Side-chain edits to a nanobody against a bacterial porin

The site on this porin from Pseudomonadota is mostly β-strand, with charged, polar and aromatic residues close together. A binder has to cover the nonpolar parts while leaving the charges and backbone groups with partners or access to water. All structures and binding outcomes here come from computer modelling, and none has been measured.

Target sequence: NYNLLFNYKSPWGTLHTLVDVKKWGPRKAQELSIGATVPVTQAGPFRVGYTTVNRSGGPVGSGYADADDSTRVALGYVHEMSKRTALYGTYANISNKGAARSSVLYTTPTGMRGGESSSGLEVGMRHSF

Starting nanobody: QVQLQESGGGLVQAGGSLRLSCAKSGRDSDDFKLGWFRQAPGKEREFVAAIRMPNGDTNYADSVKGRFTILRDKGMNTAYLQMNSLEPEDTAVYYCAAEIFYFFYGPSDTFWGQGTQVTVSS

A model of the two together, with the target as the first chain:
């Protein structure tokens, strides 16, 4: 298992890339992410990202067959009100193929089957230490 | 998986110094805080100090300002709490905490160490 991160900083913002490979037994998942962080205000950045996960090595129906892939698109903004308090909003959409069951909320919803799309919008306030 | 490796506690006489260390493992985010809370017997856990790792911003409880300093390792993932001019009331179990800020998710997650005893004798 390994990952590689690369960031390119420019006057307009930062380009992010990630390659992540996980293996266990015959199963493999390869993740490729690209994204951008754009400082649209003094108080916080706008972020956008696109991620693919290619799965392989598993039997048909397991979630790890060669066609069991996922794609995620996400948008986010964090408005830092102070060092400890921020407002935020995040939108994400995940598209699953075959028996893949990734979701935007960390857990697969009850009743969701492989090959389904999942969308989520979250807004809130974070108070940190 | 986030794990915290703590070290540096012990017994010291009043007026002395100790340095606590906390190293975070895991590849969850580059944006996180490391900090310490402490709990004396019969009292509630209280905030001591924290540092935001990417930019070095610090925050201290009033009771330790001027005596304690929190520092980060330039390389990434370790913070140090330098505790000077220790007093018997600083005696407590000190818990390292990590608060993780995810790139696209506004909520944060907090993880705790197992704690390190610091005892200040008179």
């Amino acid at each position: 298992n390994y990952n590689l991160l690369f960031n390119y900083k420019s006057p307009w913002g930062t380009l992010h890339t990630l390659v992540d490979v996980k293996k266990w037994g015959p199963r493999k998942a390869q993740e490729l992410s690209i994204g951008a962080t754009v400082p649209v205000t003094q108080a916080g950045p706008f972020r956008v990202g696109y991620t693919t996960v290619n799965r392989s090595g598993g039997p048909v129906g397991s979630g790890y067959a060669d066609a069991d892939d996922s794609t995620r698109v996400a948008l986010g903004y964090v408005h830092e009100m102070s060092k400890r308090t921020a407002l935020y909003g995040t939108y994400a959409n995940i598209s699953n193929k075959g028996a893949a069951r990734s979701s935007v909320l960390y857990t697969t919803p009850t009743g969701m089957r492989g090959g389904e799309s999942s969308s989520g919008l979250e807004v809130g306030m974070r108070h940190s230490f | 998986q986030v794990q915290l490796q703590e070290s540096g506690g012990g017994l010291v006489q009043a007026g002395g110094s100790l340095r606590l260390s906390c190293a975070k493992s895991g590849r969850d985010s580059d944006d996180f805080k490391l900090g310490w809370f402490r709990q004396a017997p019969g009292k509630e856990r209280e905030f001591v100090a924290a540092i935001r790792m990417p930019n070095g911003d610090t925050n201290y409880a009033d009771s330790v300002k001027g005596r304690f300093t929190i520092l980060r390792d330039k390389g990434m993932n370790t913070a140090y709490l330098q505790m000077n001019s220790l007093e018997p009331e600083d005696t407590a179990v000190y818990y390292c905490a990590a608060e993780i800020f995810y790139f696209f998710y506004g909520p944060s997650d907090t993880f705790w160490g197992q704690g390190t005893q610091v005892t200040v004798s008179s």

Residues are numbered sequentially along each chain, without an antibody scheme. Every edit is in the nanobody, and each mutant is built on and compared with the baseline, the best design so far.

With R52K, predicted affinity decreases. Arg52 in CDR2 forms a salt bridge with the target's Glu80, close to the like charge of target Arg126, whereas the mutant cannot be placed reliably. Lysine keeps the charge, so arginine's reach and broad hydrogen-bonding tip may be what matters.

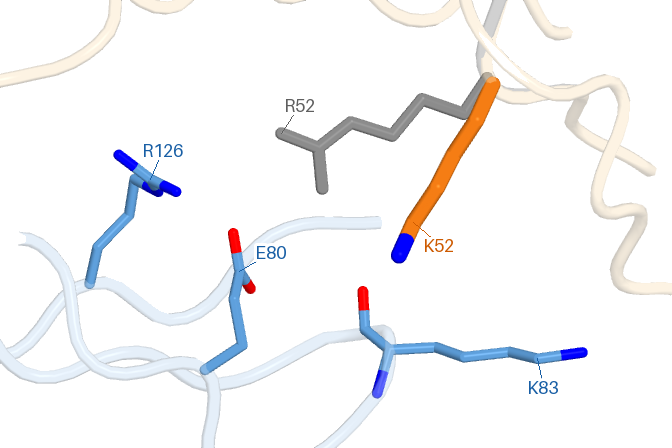
R52K overlaid on the baseline pose near target Glu80, Lys83 and Arg126, with the old side chain gray, the new one orange and target residues blue. Dashes in these pictures mark polar contacts in a single prediction; the text follows the consensus of the predictions, so the two can differ.

The CDR3 mutant Y102I, P107L is a poorer predicted binder. Tyr102 has no consistent partner, while Pro107 rests against the target's Tyr88 and Glu122. Removing proline could loosen the loop, but the new pose is uncertain and either edit could be responsible.

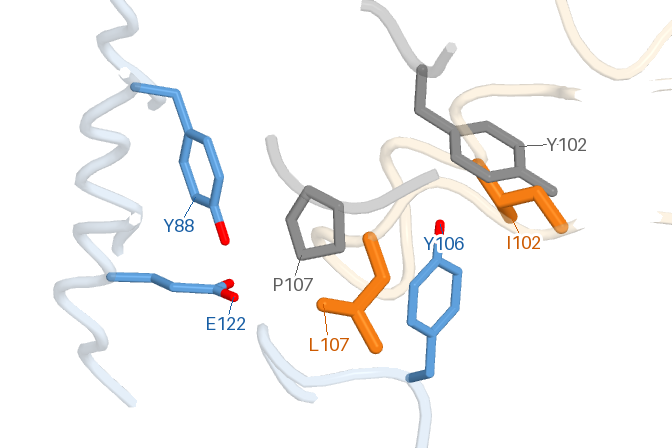
P107L and Y102I overlaid on the baseline pose near target Tyr88, Tyr106 and Glu122.

R27S leaves computed binding about the same. Arg27 in CDR1 lies against the target's Asn3, and the shorter serine finds no lasting contact. That packing seems to contribute little, and the baseline keeps arginine.

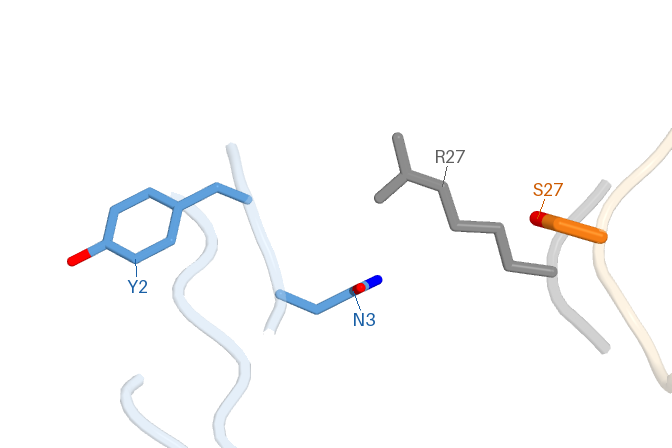
R27S beside target Tyr2 and Asn3.

Computed binding goes down with E99M, F101Y and F103H, all in CDR3. In the baseline, Glu99 packs against target Ser128 and Phe129 and hydrogen-bonds to the latter's backbone. Phe101 contacts target Arg126 and Ser128, and Phe103 contacts target His16 and Arg47. With no dependable model of the mutant, the loss cannot be traced to one edit.

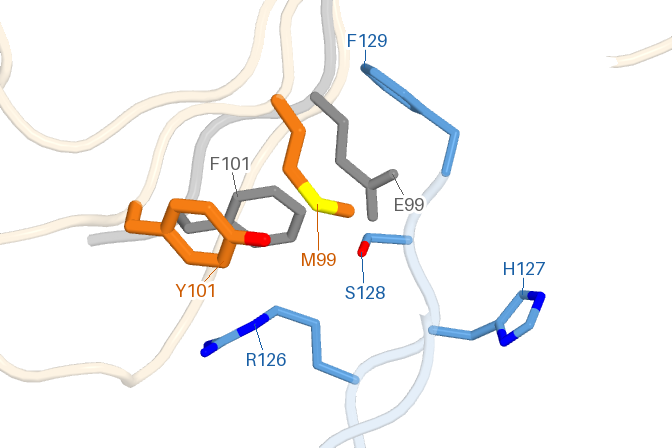
E99M and F101Y beside target Arg126, His127, Ser128 and Phe129.

F103Q ranks about level with the baseline and is not kept. Like phenylalanine, glutamine packs against the target's His16 and Arg47 and makes a backbone hydrogen bond to Arg47. Nearby, binder Tyr102 gains a backbone bond to that arginine while Phe104 loses one to target Thr90. An aromatic ring appears optional at position 103.

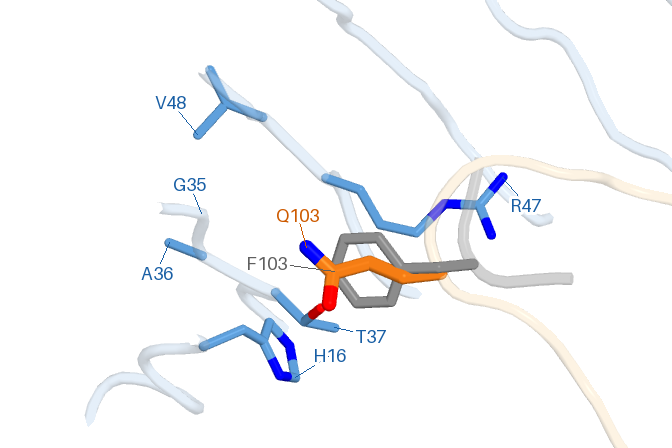
F103Q among target His16, Thr37, Arg47 and Val48.

The mutant R52D, Y102F, Y105R is predicted to bind worse, and its placement is unclear. Tyr102 has no regular contact to lose, while Tyr105 packs against the target's Tyr106. Aspartate at 52 replaces the salt-bridge partner of target Glu80 with a like charge, a plausible cause that this combination does not isolate.

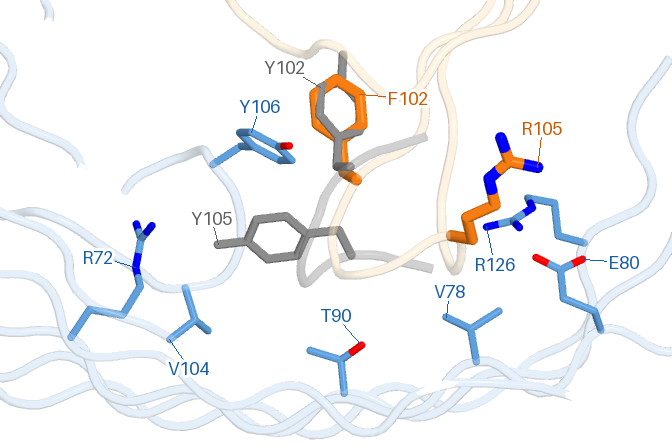
Y105R and Y102F overlaid on the baseline pose near target Arg72, Glu80, Tyr106 and Arg126.

Y105R alone makes no real difference to predicted affinity, so the baseline stands. The contact with target Tyr106 gives way to a glancing one with target Glu122, which also gains a hydrogen bond from the backbone of binder Gly106. This suggests that the previous loss involved the edits at 52 or 102.

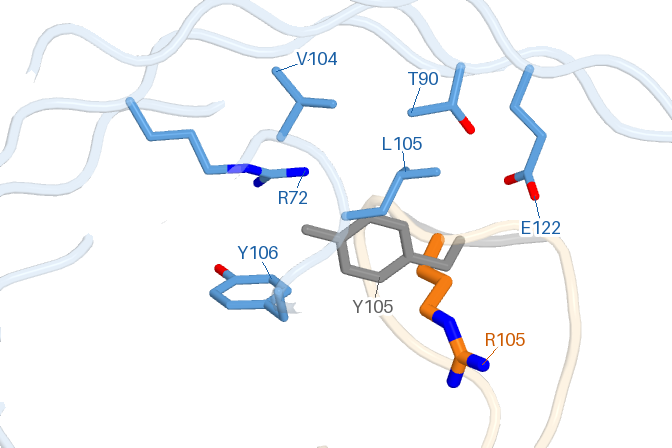
Y105R near target Arg72, Thr90, Tyr106 and Glu122.

Predicted affinity increases with D30F, which becomes the baseline. Asp30 in CDR1 has no stable partner, but phenylalanine packs against the target's Leu5 and Arg47, probably covering nonpolar surface that a short carboxylate cannot. The binder's Asp28 gains a backbone hydrogen bond to target Asn3, and Arg27 forms a salt bridge with target Asp20, though near the positive Lys22.

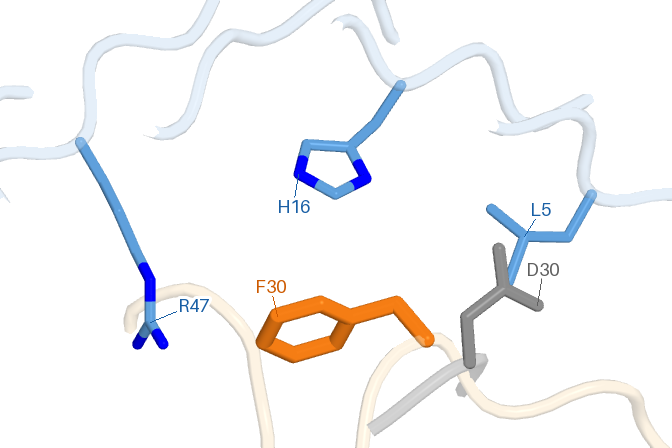
D30F near target Leu5, His16 and Arg47, with the old binder overlaid on the new pose.

The CDR3 pair A98M, F101V ranks far worse and yields no trustworthy pose. Ala98 only grazes the target's Phe129, and Phe101 lies against its Arg126 and Ser128. Methionine may crowd the base of the loop, or valine may cover too little of the target.

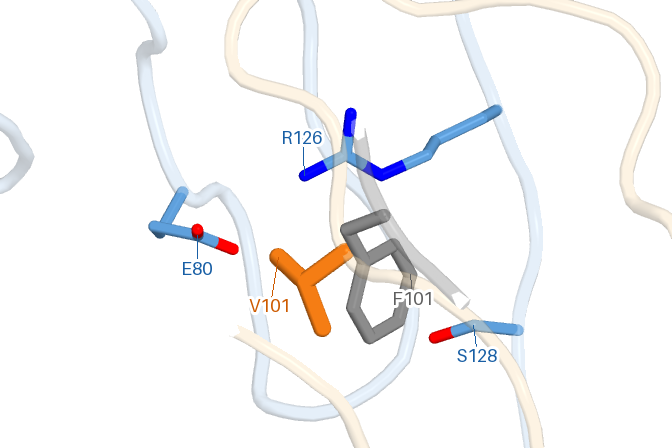
F101V overlaid on the baseline pose near target Glu80, Arg126 and Ser128.

With Y102P and Y105S, computed binding goes up, and both are carried forward. Tyr102 only brushes the target's Arg47, whereas proline packs against its Arg126. Ser105 trades the contact with target Tyr106 for packing against Tyr88 and Glu122 and a hydrogen bond to Thr90. Binder Phe30 extends to target Asn7 and Thr14, though Arg27 loses its salt bridge. A stiffer loop and a small hydroxyl side chain could both help, but their shares are unknown.

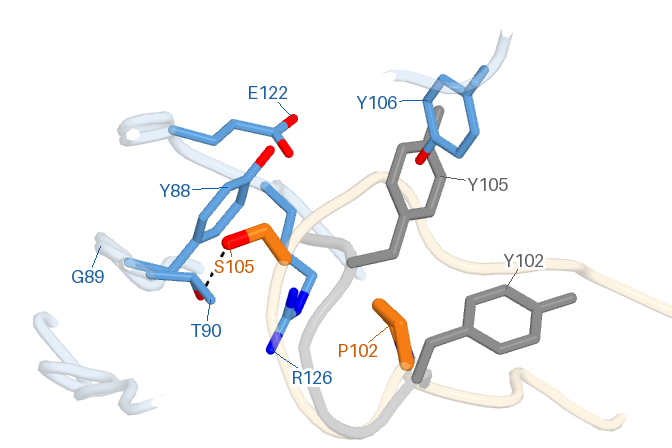
Y105S and Y102P among target Tyr88, Thr90, Tyr106, Glu122 and Arg126.

P102E is a much poorer predicted binder. Pro102 sits against the target's Arg126, and although glutamate might be expected to pair with that charge, no convincing pose emerges. Proline's restraint on the backbone or its nonpolar ring probably matters more than an opposite charge.

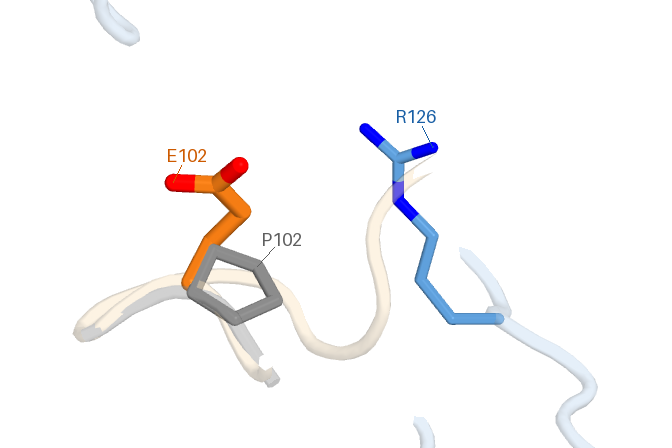
P102E beside target Arg126.

Predicted affinity decreases sharply for N59Q, F103Q, F104R, leaving the pose unresolved. Asn59 in CDR2 touches target Lys83, and Phe103 contacts target His16 and Arg47. Phe104 in CDR3 covers a largely nonpolar patch formed by the target's Arg47, Val48, Gly49, Ala74, Leu75, Gly76 and Thr90. Since F103Q was tolerated on an earlier baseline, a positive charge on this patch is the leading suspect.

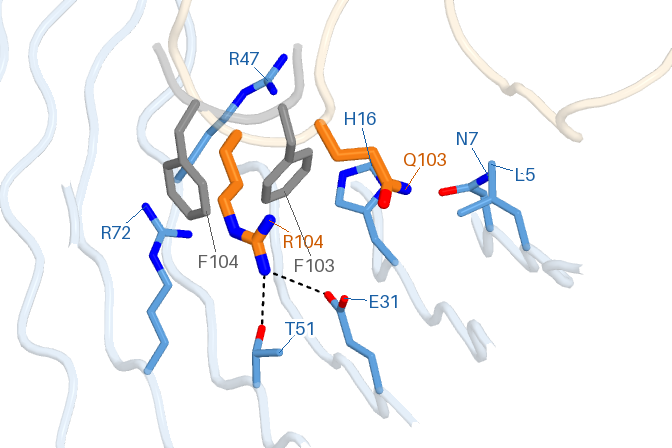
F104R and F103Q near target His16, Glu31, Arg47 and Arg72.

The CDR3 mutant S105N, T110Y ranks worse. Asparagine still packs against the target's Tyr88 and Glu122, but hydrogen-bonds to Glu122 instead of Thr90. Tyr110 packs against target Phe129, which threonine scarcely reaches. Elsewhere, binder Phe30 loses target Asn7 and Thr14 while Arg27 regains its salt bridge. These mixed changes do not clearly explain the decline.

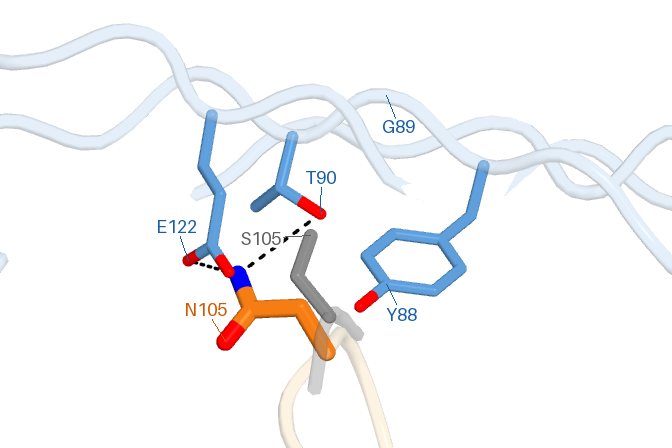
S105N beside target Tyr88, Gly89, Thr90 and Glu122.

D28T, F104L and G106S together are predicted to bind far worse, with no reliable placement. Baseline Asp28 hydrogen-bonds with target Asn3 and Leu5, Phe104 covers the patch around target Gly49, and the Gly106 backbone bonds to target Arg126. Leucine lacks a flat ring and serine restricts backbone angles open to glycine, but any of the edits could contribute.

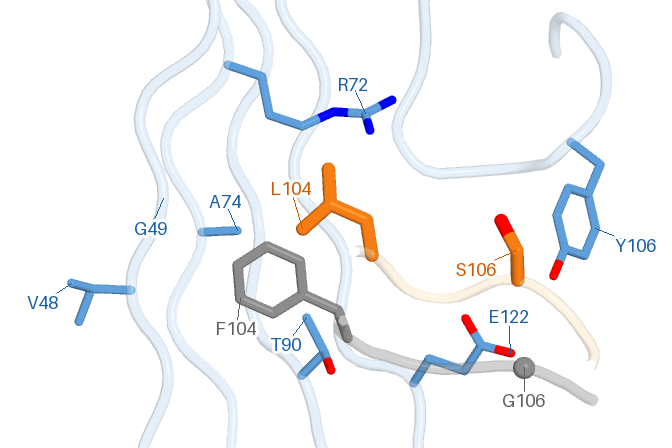
F104L and G106S overlaid on the baseline pose near target Val48, Gly49, Ala74, Thr90 and Glu122.

For D31Y, F104M, S105Y, computed binding goes down steeply and the pose is again in doubt. The edits remove the salt bridge from Asp31 in CDR1 to target Arg47, the Phe104 ring, and the serine that bonds to target Thr90. Flexible methionine may fit the patch less well than a ring, though the effects cannot be separated.

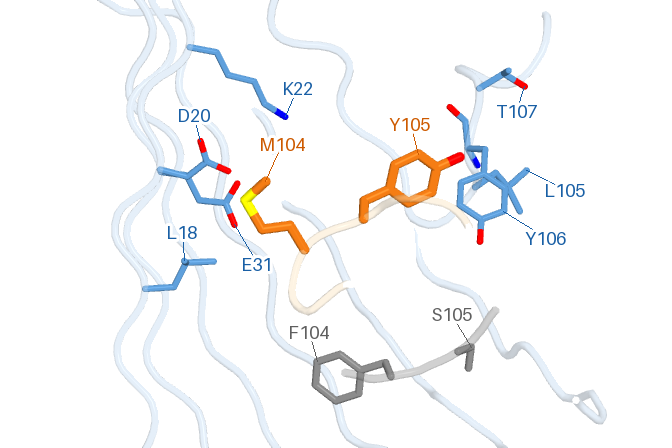
F104M and S105Y overlaid on the baseline pose near target Leu18, Asp20, Lys22 and Tyr106.

The mutant D31N, F104Y ranks much worse, also without a credible pose. Asparagine lacks the charge that pairs Asp31 with target Arg47, and tyrosine may push a hydroxyl into the nonpolar patch under Phe104. Each steep loss involving position 104 includes other edits, so the case for phenylalanine is consistent but indirect.

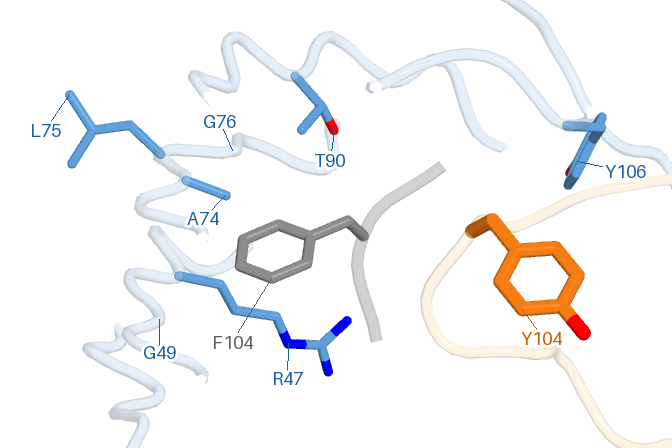
F104Y overlaid on the baseline pose near target Arg47, Gly49, Ala74, Leu75 and Gly76.

S108V is a better predicted binder and becomes the baseline. Ser108 in CDR3 has no persistent contact, while valine lightly touches the target's Arg126, His127 and Ser128. Binder Phe104 gains a backbone hydrogen bond to target Arg126, so valine may help by favoring an extended loop conformation. In CDR1, Arg27 recovers its salt bridge, Asp31 loses its own, and Phe30 leaves target Asn7 and Thr14.

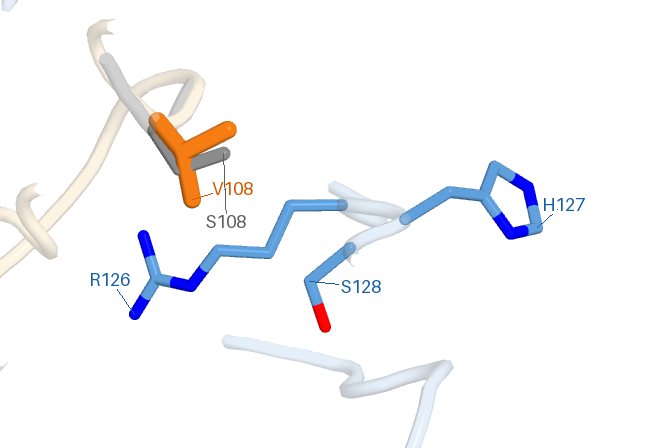
S108V beside target Arg126, His127 and Ser128.

With D28E, S29Y and E99A, predicted affinity increases, and all are kept. Glu28 retains the backbone bond to target Asn3 but not the packing on Leu5, which Tyr29, like serine, only skims. Ala99 still contacts target Phe129 but gives up the hydrogen bond and the contact with Ser128. Binder Asp31 regains target Arg47, Phe30 regains Asn7, and Asn59 packs against Lys83. The edited residues' own contacts do not explain the gain, though removing a partly buried charge at 99 might help.

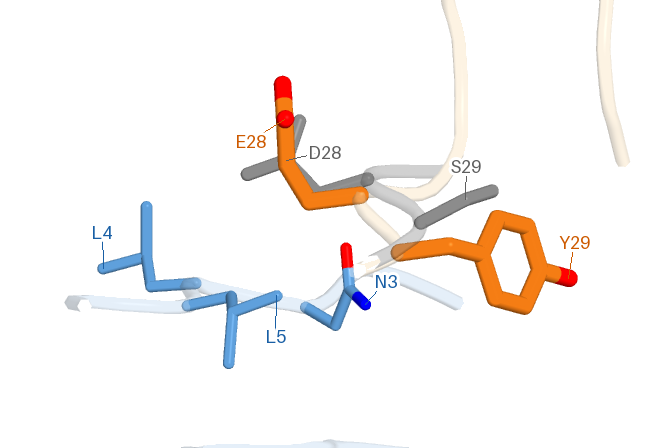
D28E and S29Y beside target Asn3, Leu4 and Leu5.

This mutant is the best design overall. It carries D28E, S29Y, D30F, E99A, Y102P, Y105S and S108V, ranks far better than the start, and has a confidently modelled interface.

Final nanobody: QVQLQESGGGLVQAGGSLRLSCAKSGREYFDFKLGWFRQAPGKEREFVAAIRMPNGDTNYADSVKGRFTILRDKGMNTAYLQMNSLEPEDTAVYYCAAAIFPFFSGPVDTFWGQGTQVTVSS

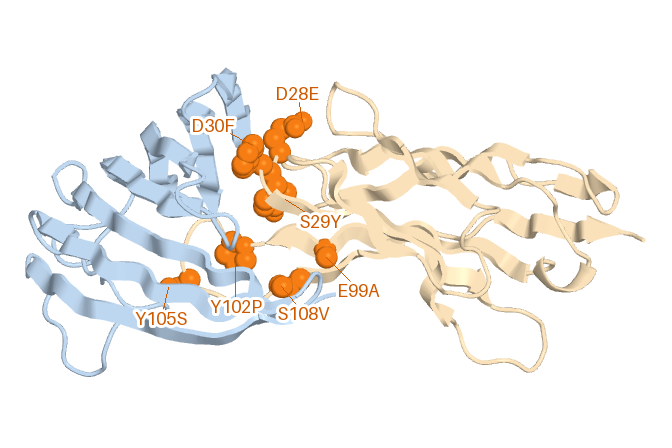
The final complex, with the target pale blue, the binder pale orange and side chains that differ from the start as orange spheres.

For this target, the predictions favor phenylalanine at binder position 104, over the patch around target Gly49 and Ala74, and another at 30, which ends up against target Asn7, Thr14, His16 and Thr37. They favor arginine at 52 opposite target Glu80. In CDR3 they favor proline at 102 and valine at 108, both against target Arg126, with serine at 105 bonding to target Thr90 and Glu122. The binder's Phe37, Ala50, Ala97 and Ala99 form a nonpolar seat for target Phe129, whose backbone bonds to binder Lys33, although only position 99 of these was varied.

Positions 27 and 103 each tolerate a smaller polar residue on the starting design. The clearest things to avoid are lysine at 52 and glutamate at 102. Replacing Asp31, Phe101, Phe104, Gly106 or Pro107 also looks risky, on evidence from combined edits only. Charge alone is a poor guide here, and the modelled gains come mostly with nonpolar or small side chains that appear to fit against the target's strands.